# Mutating a nanobody against a Hyphomicrobiales histidine kinase

The starting design was a 120-residue nanobody (VHH) with no reliably predicted position on its target, a histidine kinase from Hyphomicrobiales (the sequence may cover just one domain). All structures and changes in binding described here were computed, with nothing measured experimentally.

Target sequence: MMLRSALLAALAIALGASAASAGTFPVPDENPIATVSIPDAWEPKAYDGGVEATSNDGAIYIAVEQVKAEDIKSAIEEGIKFFLKSGVDIDAASQKQTETKINGLDAFDLSFAGKDKNGPTNVSLTLVKTNAPGKILMLYYWGSPDGEKANATELQKVSDSIQATK

Starting nanobody: QVQLQESGGGLVQAGGSLRLSCAASGSTFDISVTGWYRQAPGKEREFVAGIKRAGYTAYADSVKGRFTISRDNDTVYLQMNSLKPEDTAVYYCAALFRGGREYPGGTSYWGQGTQVTVSS

Here is the predicted structure of the unmutated complex.
Amino acid sequence: MMLRSALLAALAIALGASAASAGTFPVPDENPIATVSIPDAWEPKAYDGGVEATSNDGAIYIAVEQVKAEDIKSAIEEGIKFFLKSGVDIDAASQKQTETKINGLDAFDLSFAGKDKNGPTNVSLTLVKTNAPGKILMLYYWGSPDGEKANATELQKVSDSIQATK
Amino acid sequence: QVQLQESGGGLVQAGGSLRLSCAASGSTFDISVTGWYRQAPGKEREFVAGIKRAGYTAYADSVKGRFTISRDNDTVYLQMNSLKPEDTAVYYCAALFRGGREYPGGTSYWGQGTQVTVSS
């Protein structure tokens, strides 16, 4: 019966550790199809249809937005253009398509390796099915391999926080 | 558009302290993160510390508890205490513009670097 001892120690540690703050964001602000929690230290910023943030060390950019299912092709094209305009030199031969899950939700990931002004980087667009008819959640990711290692815990928490609404 | 000038490097004995400064000039309004990186001979450049516009900080594990980043206006400081020979490196200041929806085309600017040498 180790559960109660671990629970009491975890509760005391969790109260101290839970001083680290994260805000929860509806996506979009009105009639949301999902929510996501992002650390306050990443200074998340809402925009029309979504929320975006950059890690404390500047190495990771994320965004989460709604797209219409009928617009998926154009949304992917605009996402790629966003990375290119942001200065990512994408290696087209590195393209990888993966069916996966984000916090239990069916997802499709389109990933590339490339370079930005800081060196090697990875970019991806992830389409996540929700409960909302005709609407899809799209995740933007742009991060260096070293930044991914340094921010792995926070990235996992963000991913685990993604919840479909009704 | 942004110029970064590091200062404060030098030679110091192990256990000693140094304070690096990074003065930013030019179009600094959109800088989201200012930070310090270092590169030792034969090694890849590594992140040391960063500070966000609102004052949130991040540190590499190797320097936590010994180094403190801070900002006063457009100058970012790195206080380095309890220095070790393995801290010997060229230290670079960097400013990152994140290109969010209003400012696509994120960029980074780097200073010329300042040498820190920690003798045993």
């Amino acid at each position: 019966m180790m559960l109660r001892s671990a629970l009491l120690a975890a509760l005391a540690i969790a109260l101290g550790a839970s001083a680290a703050s994260a805000g929860t964001f509806p996506v979009p602000d009105e009639n949301p199809i999902a929510t996501v929690s992002i650390p306050d230290a990443w200074e998340p910023k809402a925009y029309d249809g979504g929320v975006e943030a950059t890690s404390n060390d500047g190495a990771i950019y994320i965004a989460v937005e709604q797209v219409k299912a009928e617009d998926i092709k154009s949304a992917i094209e605009e996402g790629i253009k966003f990375f290119l305009k942001s200065g990512v030199d994408i290696d087209a031969a590195s393209q990888k398509q993966t069916e996966t899950k984000i916090n239990g939700l069916d997802a499709f990931d389109l990933s590339f390796a490339g370079k930005d002004k800081n060196g090697p980087t990875n970019v991806s667009l992830t389409l996540v099915k929700t409960n909302a008819p005709g609407k899809i959640l799209m995740l933007y990711y742009w991060g260096s391999p070293d930044g991914e290692k340094a921010n792995a815990t926070e990235l996992q928490k963000v991913s685990d926080s993604i919840q479909a609404t009704k | 558009q942004v110029q970064l000038q590091e200062s404060g490097g030098g030679l110091v004995q192990a256990g000693g302290s140094l304070r690096l400064s990074c003065a930013a000039s030019g179009s600094t309004f959109d800088i989201s993160v200012t930070g310090w990186y270092r590169q030792a001979p034969g090694k890849e450049r590594e992140f040391v510390a960063g500070i966000k516009r609102a004052g949130y900080t991040a540190y590499a594990d190797s320097v936590k508890g010994r180094f403190t980043i801070s900002r006063d206006n457009d100058t970012v400081y790195l206080q380095m205490n309890s220095l070790k020979p393995e801290d010997t490196a060229v230290y670079y200041c960097a400013a990152l513009f994140r290109g969010g929806r209003e400012y696509p085309g994120g960029t980074s600017y780097w200073g010329q670097g300042t040498q820190v040498t920690v003798s045993s």

Residues are numbered sequentially along each chain, without an antibody numbering scheme. Each variant was made from the template, meaning the best design up to that point.

## G99F+R101F

Placing two phenylalanines in CDR3, G99F+R101F, was predicted to weaken binding. The loop traded a flexible glycine and a charged arginine for hydrophobic rings, but neither design sat definitely enough on the target for contacts to explain the result.

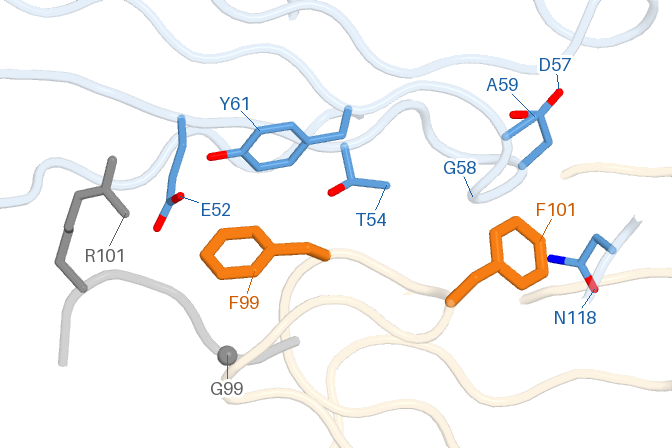
G99F+R101F near target E52, T54 and Y61, with the old binder laid onto the new pose, old side chains in gray, new ones in orange and target residues in blue. Here and below, any dashes link polar atoms that lie close in one sampled model; only those that persist from model to model count as bonds in the text.

## Y56R

The CDR2 mutation Y56R ranked worse than the template. An aromatic ring gave way to a long, positively charged side chain. With the binding mode still uncertain, the cause was unclear.

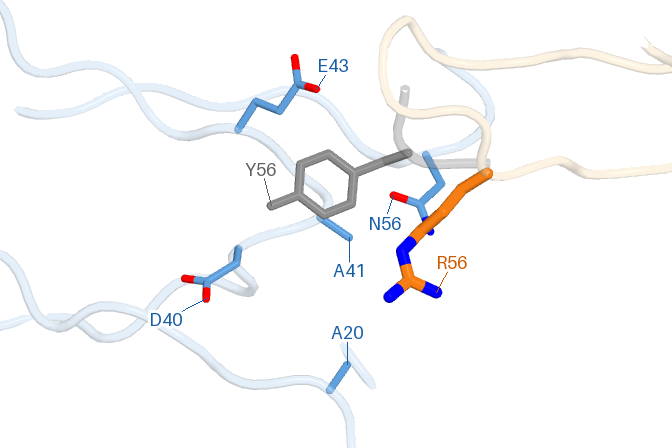
Y56R with target D40, A41, E43 and N56.

## L96A

L96A, in CDR3, was predicted to be tolerated, without any advantage. Trimming leucine to a methyl group left the nanobody's placement unresolved, and the starting design remained the template.

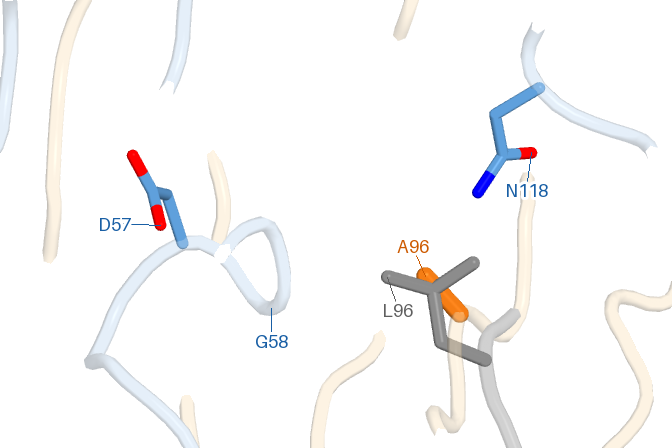
L96A with target D57, G58 and N118.

## Y56W+R101N

The Y56W+R101N variant was predicted to bind more weakly. It enlarged an aromatic ring in CDR2 and removed a positive charge from CDR3, but offered no trustworthy contacts to interpret.

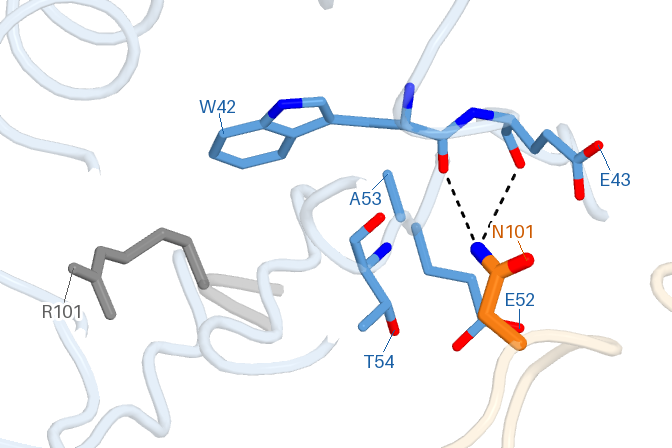
R101N near target W42, E43, E52 and T54, with the old binder superimposed on the new pose.

## A58P+R101Y

A58P+R101Y was predicted to be damaging. Proline restricts the backbone, here in CDR2, while tyrosine removed a CDR3 charge. Either could have mattered, and the pose stayed doubtful.

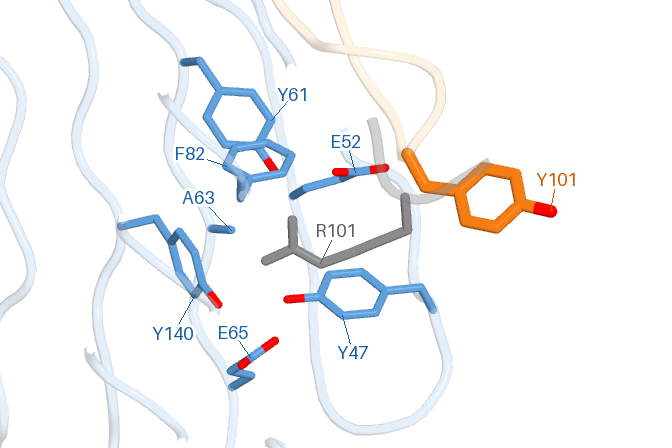
R101Y with target Y47, E65, F82 and Y140.

## R101W+P104Y

With R101W+P104Y, the design ranked worse. Two large aromatics in CDR3 did not settle it on the target. Every variant lacking binder R101 had now fallen behind, suggesting that the arginine was useful, although a second mutation always accompanied its loss.

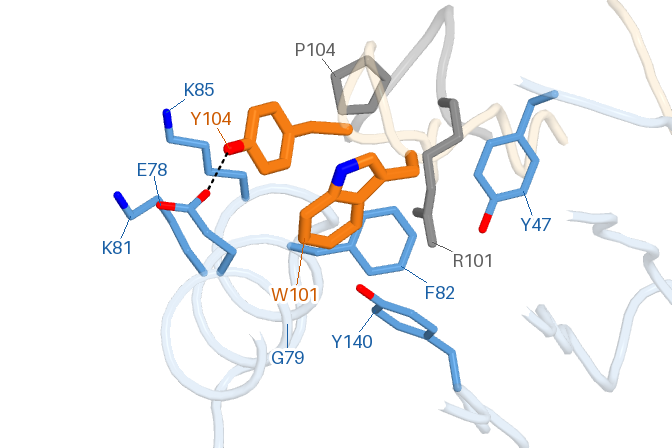
R101W+P104Y with target Y47, F82, K85 and Y140.

## V33A+S108N

Combining a CDR1 and a CDR3 mutation, V33A+S108N, was predicted to weaken binding. One shrank a hydrophobic side chain and the other lengthened a polar one. No dependable interface emerged to explain the drop, and the template was unchanged.

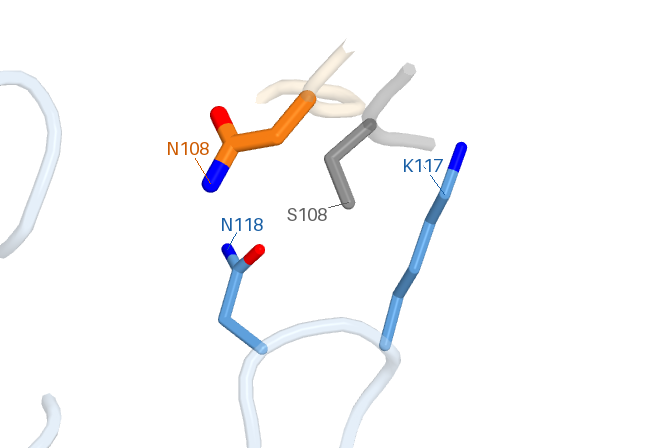
S108N with target K117 and N118.

## G100S+G106A

G100S+G106A, both in CDR3, was predicted to strengthen binding and became the template. The nanobody now had a credible pose. Its A106 lay against target W142 and formed a hydrogen bond with target S86, backbone to backbone, while its S100 only grazed target E52 and F82.

Glycine allows many backbone conformations, so replacing two may have steadied the loop. The effects of the two mutations could not be separated.

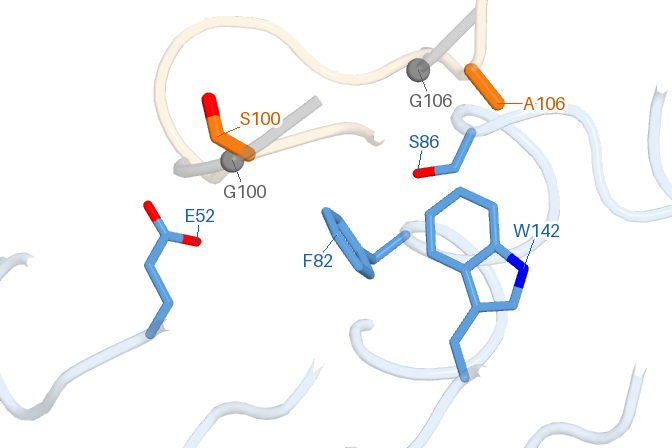
G100S+G106A with target E52, F82, S86 and W142.

## S100N

S100N ranked about level with the template and was not kept. Like serine, asparagine made only glancing contact with target E52 and F82, and it also brushed target K45. Elsewhere, binder K52 gained a salt bridge to target E43, with no evident net benefit.

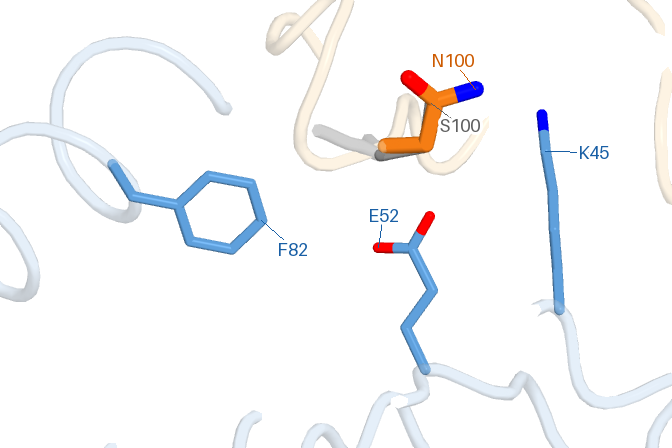
S100N with target K45, E52 and F82.

## R53K+R98Y

R53K+R98Y was predicted to be tolerated, leaving the template as it was. In CDR2, R53 had skimmed target E43, whereas K53 hydrogen-bonded to it through the binder backbone.

In CDR3, R98 had rested against target T54, A59, Y61 and W142, hydrogen-bonded to the backbone of target G58 and A59, and formed a salt bridge with target D116. Tyrosine lost the salt bridge and the A59 bond but kept the G58 bond and most of the packing. Covering this partly aromatic patch may have mattered more than charge, unless the two mutations offset each other.

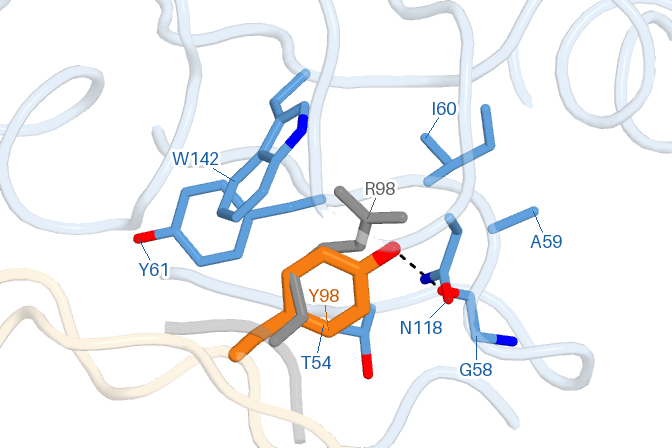
R98Y with target T54, G58, Y61 and W142.

## T107N

The CDR3 mutation T107N was predicted to be advantageous and was carried forward. Threonine had made no consistent contact, while the longer asparagine just reached target K117. Binder P104 also settled against target F82.

Three polar interactions disappeared, however: hydrogen bonds from binder R101 to target Y47 and from binder S108 to target N118, and the salt bridge from binder E102 to target K45. This mixed exchange did not clearly explain the gain.

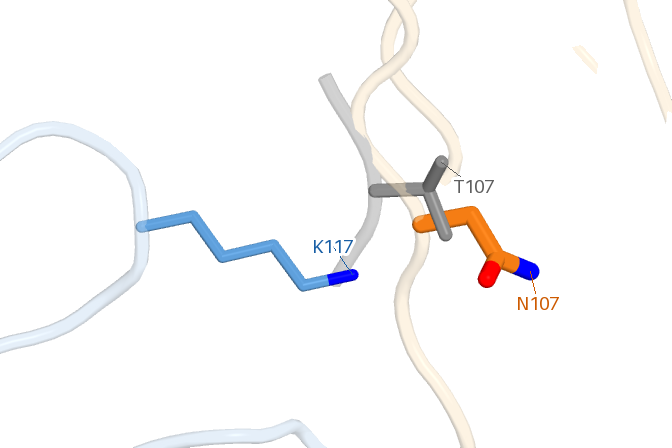
T107N with target K117.

## E102K+Y103D

E102K+Y103D ranked better and became the template. Neither original CDR3 residue had a stable contact at this stage. Afterward, binder K102 lay against target Y47, binder D103 remained unengaged, and binder S108 recovered its hydrogen bond to target N118.

Lysine's long hydrocarbon stem and positive tip both suit an aromatic neighbor, which made K102 a plausible contributor. An indirect effect of D103 on the loop could not be excluded.

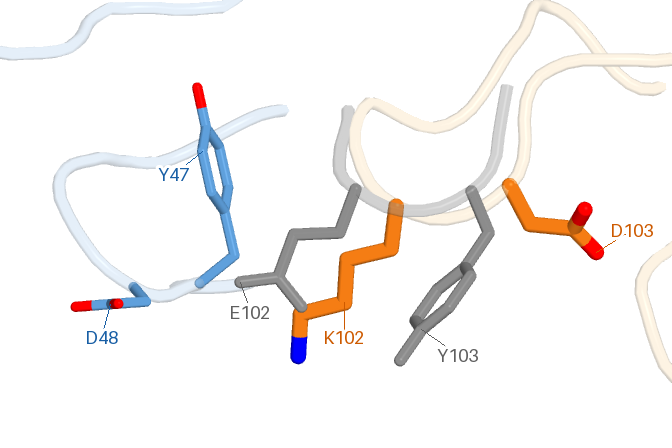
E102K+Y103D with target Y47 and D48.

## V33L

With V33L in CDR1, the nanobody was predicted to bind more weakly, so valine stayed. Valine had fitted against target G58, whereas leucine made only faint contact with target N56, D57 and G58. The bond between binder S108 and target N118 was also lost. Valine's compact, branched shape probably matched this target loop better.

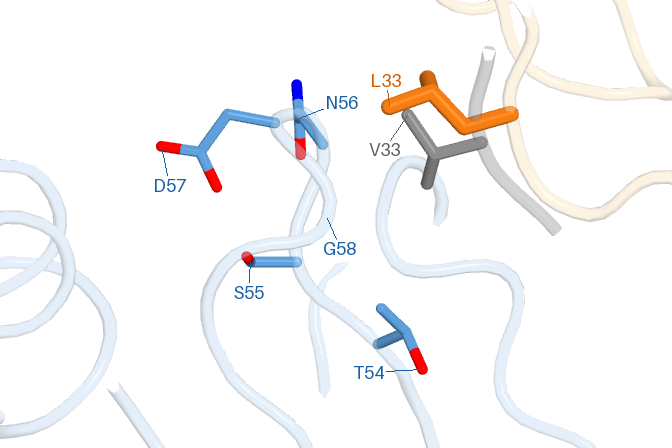
V33L with target N56, D57 and G58.

## G99S+S100G

Swapping two CDR3 neighbors, G99S+S100G, was predicted to be damaging and was discarded. Binder G99 had lacked a regular partner, and serine there only brushed target E52 and Y61. Binder position 100 kept its light contacts with target E52, Y61 and F82. These small differences did not account for the result, though moving the glycine may have changed where the loop could bend.

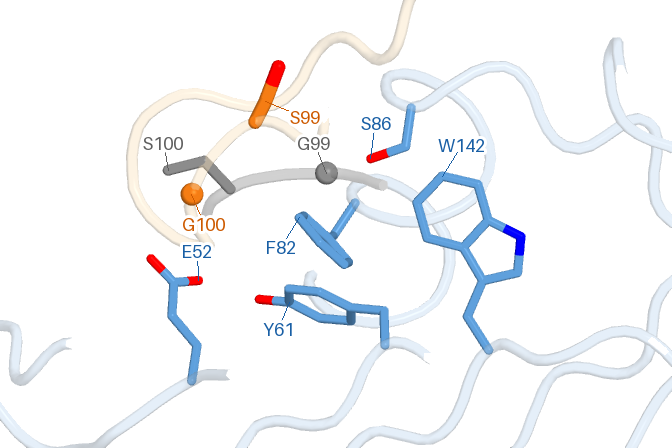
G99S+S100G with target E52, Y61 and F82.

## S32K

S32K, in CDR1, was predicted to strengthen binding greatly and was kept. Serine had made no lasting contact, but lysine reached far enough to rest on target T54. Binder V33 added packing against target D57, and binder K52 gained a hydrogen bond to the backbone of target A41 and a salt bridge to target E43. Binder A54 lost its backbone hydrogen bond to that glutamate.

The new lysine formed no salt bridge itself, so the benefit probably came from its reach and from better seating of CDR1 and CDR2.

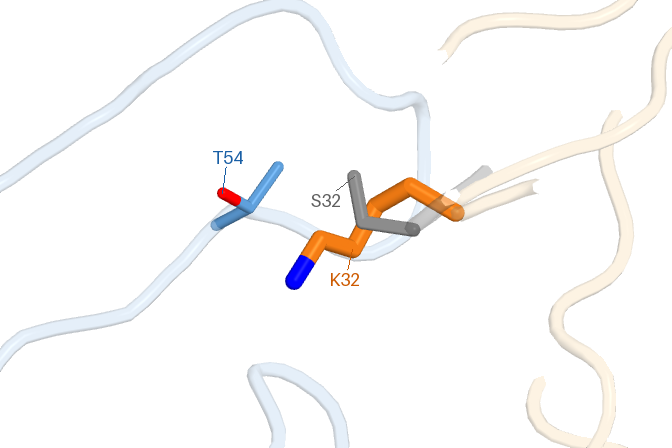
S32K with target T54.

## The final design

The best design carried S32K+G100S+E102K+Y103D+G106A+T107N. It ranked far better than the start and had a confidently predicted interface.

Final sequence: QVQLQESGGGLVQAGGSLRLSCAASGSTFDIKVTGWYRQAPGKEREFVAGIKRAGYTAYADSVKGRFTISRDNDTVYLQMNSLKPEDTAVYYCAALFRGSRKDPGANSYWGQGTQVTVSS

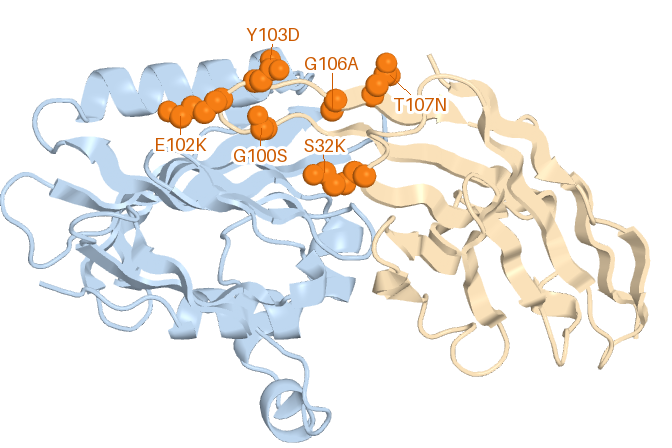
The whole final complex, with the target in pale blue, the binder in pale orange and side chains that differ from the start as orange spheres.

## What this target wants from a binder

Around target residues 40–43 and 54–58, the predictions favored close packing supported by polar bonds. That meant a long side chain at binder position 32, a compact valine at 33, and a lysine at 52 to pair with target E43 and hydrogen-bond to the target backbone. Binder Y56 covered target D40, A41 and E43, while binder F47, T57, A58 and L96 lined the target's N56–G58 loop.

CDR3 covered the target's aromatic residues in the final model. Binder R98 lay against target Y61 and W142, and tyrosine was tolerated in its place alongside R53K. Binder R101 met target Y47, F82 and Y140 and formed a salt bridge with target E65. The favored loop also set lysine 102 against target Y47, proline 104 against target F82 and K85, and alanine 106 against target W142. Its small polar residues N107 and S108 hydrogen-bonded to target K117 and N118, respectively.

The predictions disfavored leucine at binder position 33, the glycine–serine swap at 99 and 100 and, in the starting design, arginine at 56. They also argued for keeping binder R101, although that evidence came only from paired mutations made before the pose was defined.